Replacements in a minibinder against an HI0074 family protein

The target was an HI0074 family nucleotidyltransferase substrate-binding protein from Pseudomonadota.

Target sequence: MSKINLKLEKFHKTFMTLEDIYLKPTTEDRAYIDATIQRFEFTFELAWKFLKEYFSQKGTVLHYPKEVIKEAFVAAIINDESLWIYMLTDRNMTSHTYDKKLADEIYNRIRNYVPELKKLLNIIDLKI

Starting binder sequence: MREIIEFLMFIFREMFRALFLRITDDDDDDDDDDDDDDDEALDIFLEATDFFRNFFLRLYRRAQ

All structures and binding changes described here were predicted by computation, not observed in experiments.

Round 1 made T49Y and L57I in the binder's second helix, where T49 had hydrogen-bonded to target R39 and L57 had rested against target D29. In this variant, the predicted hold on the target was about unchanged. Its pose was too uncertain to assign contacts, so little could be concluded, and the starting design remained the running best.

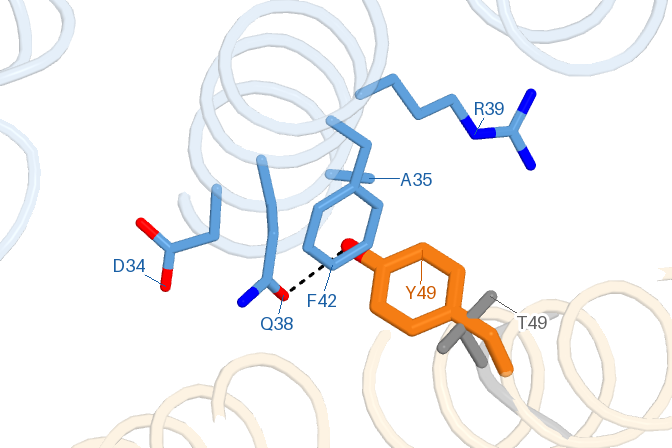
T49Y near target D34, A35, Q38, R39 and F42, with the old side chain gray, the new one orange and target residues blue. Throughout, dashed lines are the polar contacts of just the one model drawn; only those that persist from model to model count as bonds in the text.

Round 2 combined F10Q, D32E and R53W. In the binder, first-helix F10 had lain against target Y98, loop residue D32 had no stable contact, and second-helix R53 had touched target I21 and A35. The thing to know about this set was that it strengthened the predicted interaction, and it was carried forward. Q10 still met Y98 and E32 stayed free, while W53 lay against target D34 and A35 and hydrogen-bonded to Q38. The indole's broad face and NH donor plausibly helped, though no replacement was tested alone.

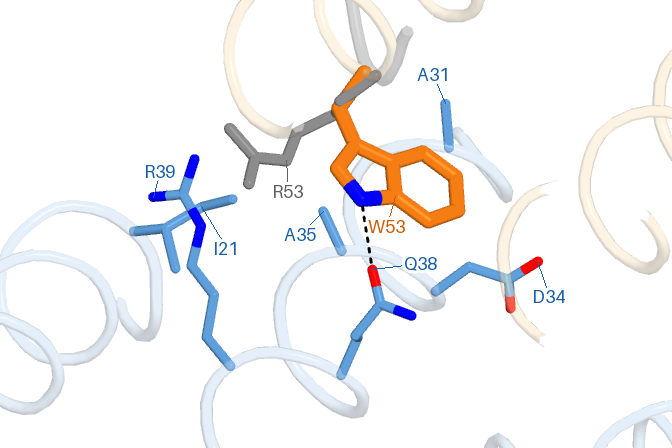
R53W with target I21, A31, D34, A35, Q38 and R39.

Round 3 tried F16T in the first helix, where F16 had only grazed target Q38 and F42. Given F16T, the variant was expected to far surpass the running best in binding, and it was kept. T16 hydrogen-bonded to Q38, and binder W53 now leaned on Q38 too. Binder R13 traded its backbone hydrogen bond with Q38 for a salt bridge to target E41. A small hydroxyl side chain probably suited the glutamine's polar amide better than a bulky, little-used ring.

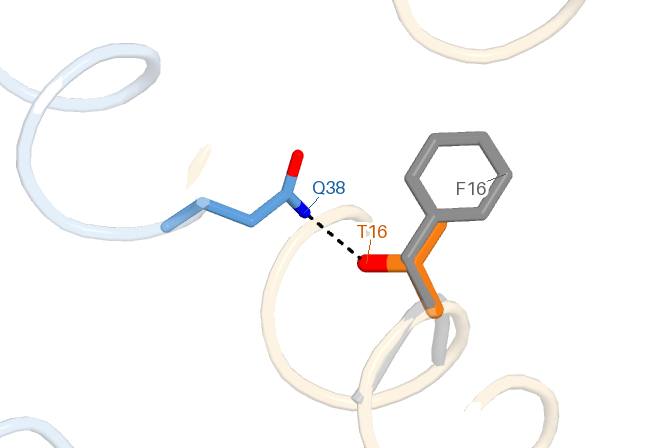
F16T beside target Q38.

Round 4 made N54D, at a second-helix position without a lasting target contact. After N54D, the predicted affinity was lower, and the replacement was dropped. D54 found no partner either, and binder D39 gained a contact with target L6, so the contacts did not explain the loss.

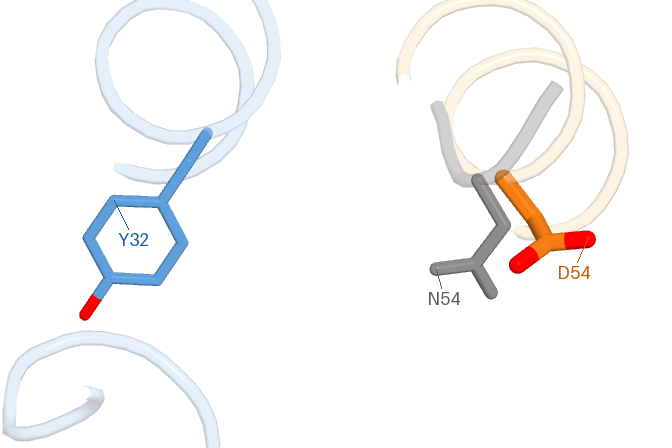
N54D near target Y32.

Round 5 paired L42Q with D43S in the second helix. L42 had lain against target K10, and D43 had formed a salt bridge with target K13. In this variant, the modelled hold on the target was weaker, and neither replacement was retained. Q42 hydrogen-bonded to K10 and S43 touched it, but D43's bridge was gone and the pose shifted. Despite gains elsewhere, binder E6, M9 and Q10 lost contacts with target K100, R30 and Y98, respectively. Removing the acid may have unsettled both helices.

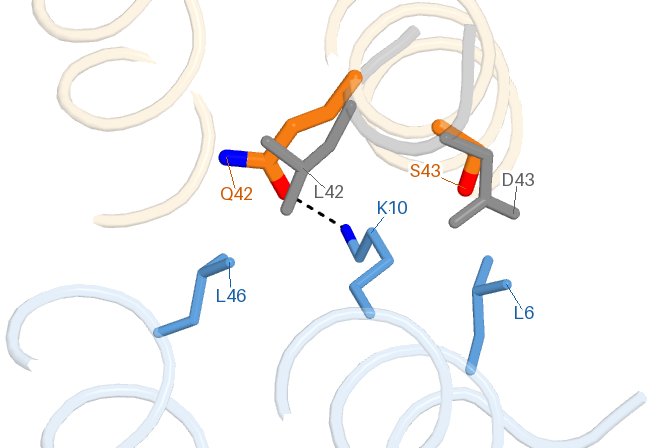
L42Q and D43S with target L6, K10 and L46, the old binder overlaid on the new pose.

Round 6 brought R2M, D26E and W53R. Binder R2 had brushed target E28, loop residue D26 had formed a salt bridge with target K7, and W53 had covered target D34, A35 and Q38. The main point about this set was that it greatly weakened the predicted interaction, and it was discarded. M2 and E26 had no stable contacts, and binder M9 left target R30 and A31. R53 bonded to D34 and Q38, but apparently could not make up for the lost ring, the lost K7 bridge, or both.

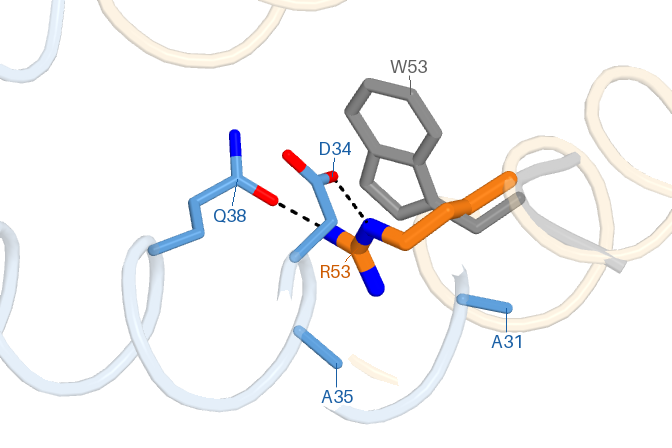
W53R with target A31, D34, A35 and Q38, the old binder overlaid on the new pose.

Round 7 made E6Q and F12M in the first helix. E6 had formed a salt bridge with target K100, while F12 had scarcely reached target Q38. Given these replacements, the variant was expected to fall far short of the running best in binding, and it was set aside. Q6 only skimmed target R30, M12 had no stable contact, and binder M9, Q10 and L57 lost packing contacts. Neutralizing E6 probably released an anchor, although F12M could also have contributed.

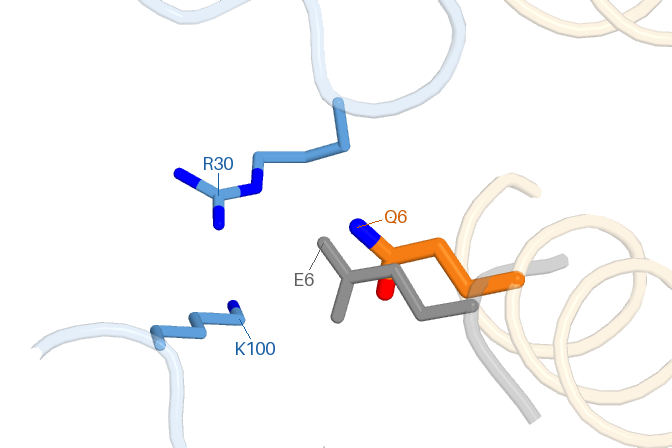
E6Q with target R30 and K100.

Round 8 tried Q10H and Y60E. Binder Q10 had touched target Y98, and Y60, late in the second helix, had rested on target R30. After these replacements, the predicted affinity was higher, and both were carried forward. H10 kept the Y98 contact, while E60 hydrogen-bonded to the backbone of target R30 and A31. A carboxylate suits backbone NH groups, which may have outweighed repulsion from nearby target D29. The histidine's share could not be separated.

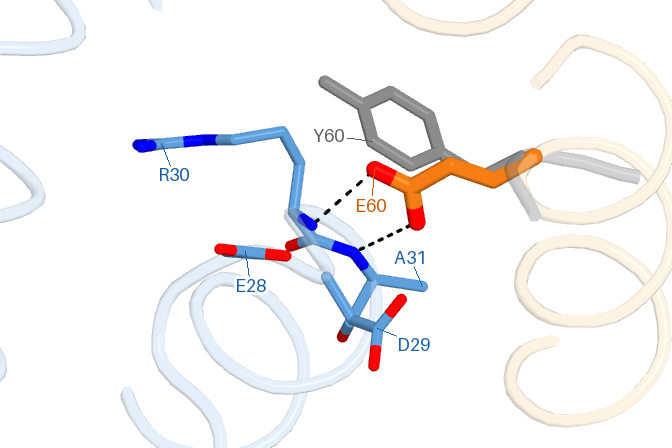
Y60E with target E28, D29, R30 and A31.

Round 9 combined R17H, D29N and L42Y. First-helix R17 had formed a salt bridge with target E41, touched S95 and hydrogen-bonded to the T94 backbone. Binder D29, in the loop, had grazed target K3, and L42 had lain against target K10. In this variant, the computed hold on the target was essentially unchanged, so the running best stayed. H17 hydrogen-bonded to E41, N29 still grazed K3, and Y42 kept K10 while hydrogen-bonding to target T14. The new bonds may have offset the arginine's lost contacts.

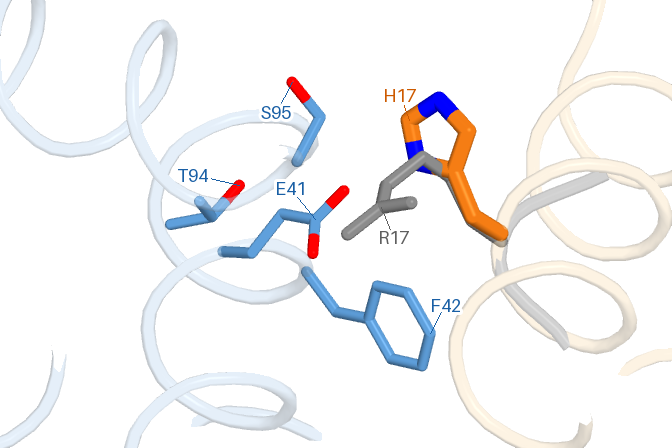
R17H with target E41, F42, T94 and S95.

Round 10 made D35S in the loop and D39S in the second helix. Both aspartates had touched target L6, and D39 had formed a salt bridge with target K13 while sitting near the like-charged E9. The thing to know about this pair was that it left the predicted interaction much as it was, and it was not adopted. S35 still touched L6, and S39 hydrogen-bonded to E9 and K13. Giving up attraction and repulsion together probably came out even.

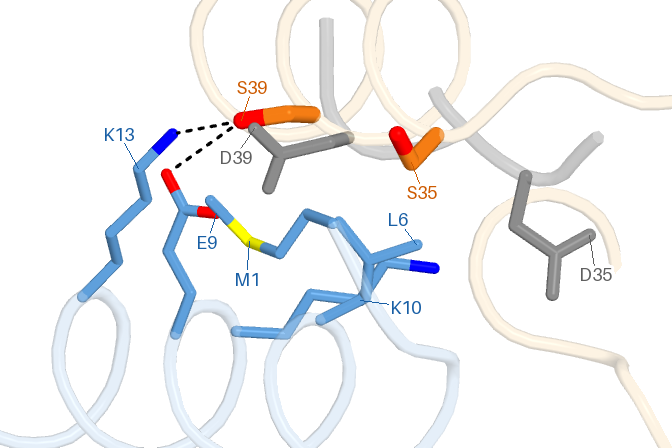
D35S and D39S with target M1, L6, E9, K10 and K13.

Round 11 tried D38A in the second helix, where D38 had made only glancing contact with target K10. Given D38A, the variant was expected to roughly equal the running best in binding, and D38 stayed. A38 also just grazed K10, suggesting that the acid had contributed little.

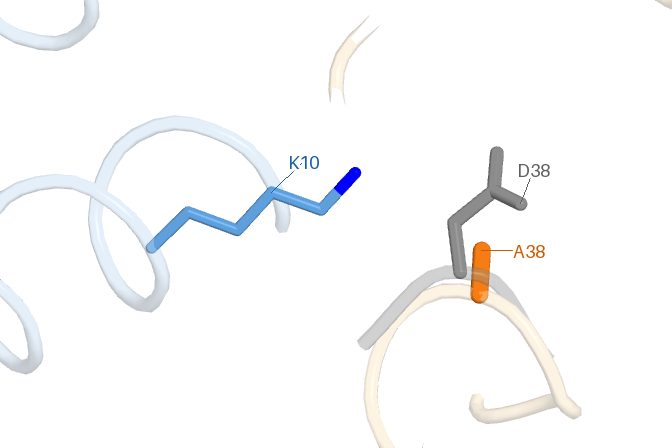
D38A near target K10.

Round 12 made L46K in the second helix, where binder L46 had packed against target K13. After L46K, the predicted affinity was much lower, and the leucine was kept. K46 touched target T17 instead, and binder M9 and D39 lost contacts with target R30 and L6. Leucine suits the hydrocarbon stem of a lysine, whereas a second lysine probably brought repulsion and poorer packing.

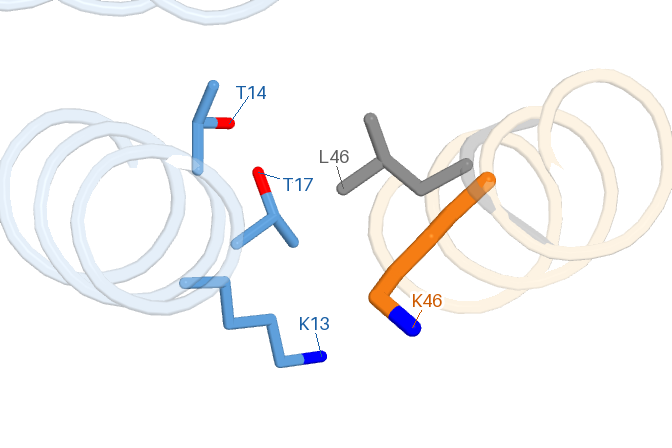
L46K with target K13, T14 and T17.

Round 13 brought R17T, F20W and R61G. Binder R17 had engaged target E41, T94 and S95, first-helix F20 had nestled against target F42, E45 and L46, and second-helix R61 had formed a salt bridge with target D29. In this variant, the predicted hold on the target was far weaker, and the set was dropped. T17 reached target Q38 and F42 rather than E41, W20 lost E45, and G61 had no partner. The missing salt bridges, the larger ring and glycine's poor fit in helices were all plausible causes.

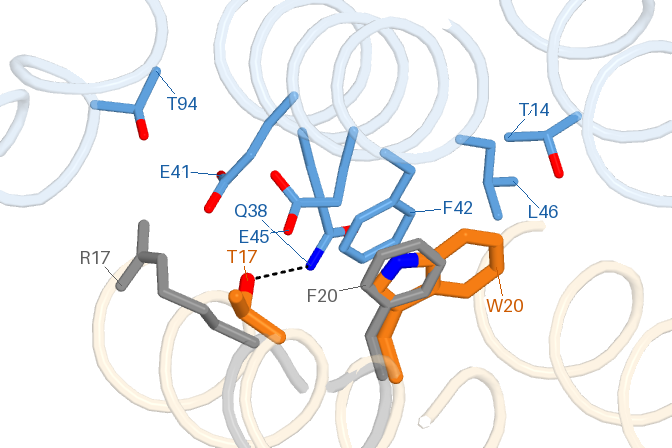
R17T and F20W with target T14, Q38, E41, F42, E45, L46 and T94.

Round 14 combined E14Q, R17K and E60R. First-helix E14 had brushed target S95, R17 had bonded to target E41 and T94, and E60 to the backbone of target R30 and A31. The main point about this set was that it sharply weakened the predicted interaction, and it was not kept. Q14 still brushed S95, and K17 retained only E41. R60 lost the backbone bonds and paired with target D29, while binder R61 lost its own bridge to that acid. Since H17 had been tolerated without the T94 bond, the change at position 60 was a reasonable, though unproven, suspect.

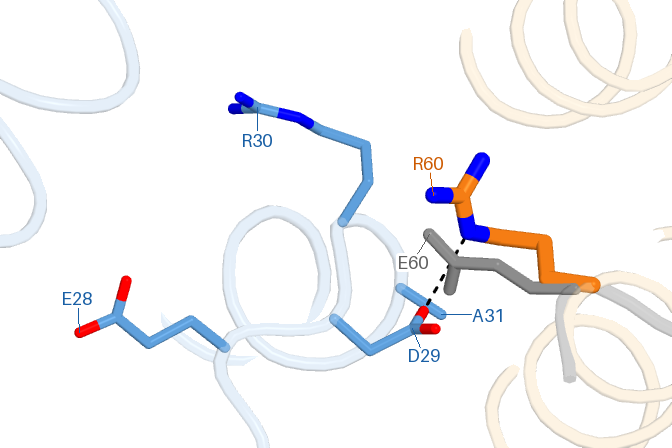
E60R with target E28, D29, R30 and A31.

Round 15 repeated N54D, now with H10 and E60 present, and N54 again had no stable contact. Given N54D, the variant was expected to about match the running best in binding, and N54 stayed. D54 remained free, while binder L46 gained a contact with target T14. The contacts did not clearly explain the difference from round 4.

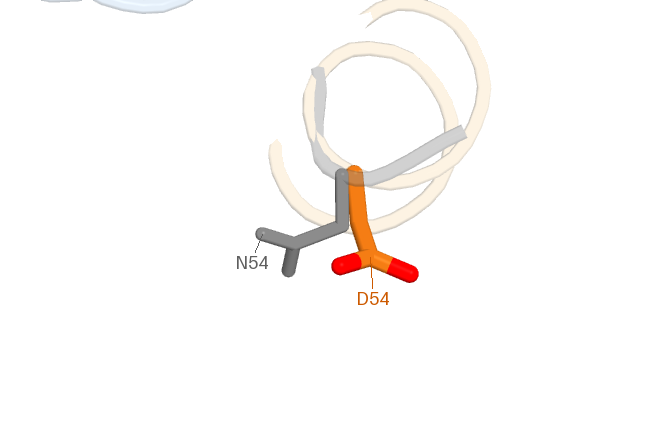
N54D, with no target residue close enough to draw.

Round 16 made L21A, D28Y and L42H. First-helix L21 and loop residue D28 had only skimmed target E45 and K3, respectively, and L42 had lain against target K10. After these replacements, the predicted affinity was about the same, and none was adopted. A21 and Y28 had no stable contacts, and binder T24 left target L46. H42, like Y42 earlier, kept K10 and hydrogen-bonded to target T14, suggesting room for a polar ring without a clear benefit.

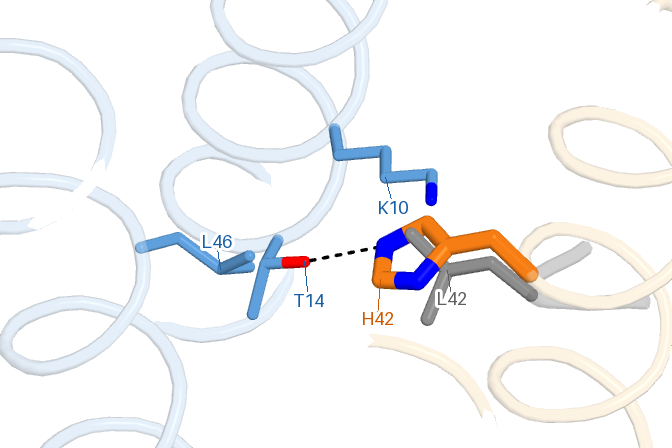
L42H with target K10, T14 and L46.

The best design overall came from round 8 and carried F10H, F16T, D32E, R53W and Y60E. It had a confidently modelled interface and was predicted to bind far better than the start.

Final binder sequence: MREIIEFLMHIFREMTRALFLRITDDDDDDDEDDDDDDDEALDIFLEATDFFWNFFLRLERRAQ

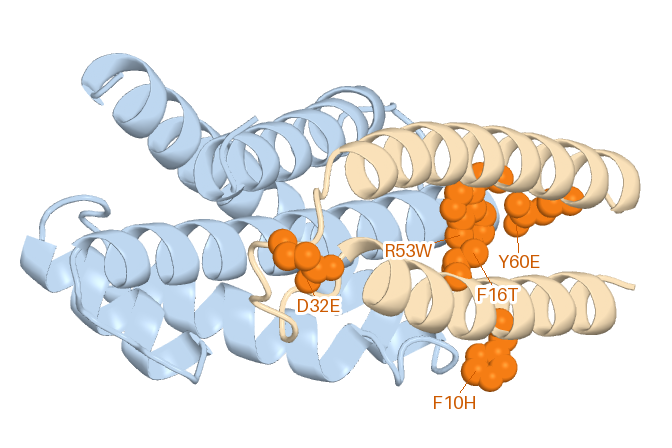
The final complex, with the target pale blue, the binder pale orange and side chains that differ from the start as orange spheres.

The predictions favored a binder that gripped the target with both helices. The clearest lessons came from single replacements: a small hydrogen-bonding threonine at binder position 16 facing target Q38, and leucine rather than lysine at 46 against target K13. Support was less direct for tryptophan at 53 over target D34, A35 and Q38, glutamate at 60 against the R30 and A31 backbone, and histidine at 10 on Y98.

The favored design also kept binder acids E6, D26 and D43 opposite target K100, K7 and K13, and F20 against target F42 and L46. Its R13 and R17 met target E41, and its R61 met target D29. Binder positions 35, 38 and 39 accepted small neutral side chains, and 42 accepted polar rings. The predictions argued against a positive charge at 46 and, more tentatively, against arginine at 53 or 60, threonine or lysine at 17, and giving up the salt bridges of E6, D26, D43 or R61.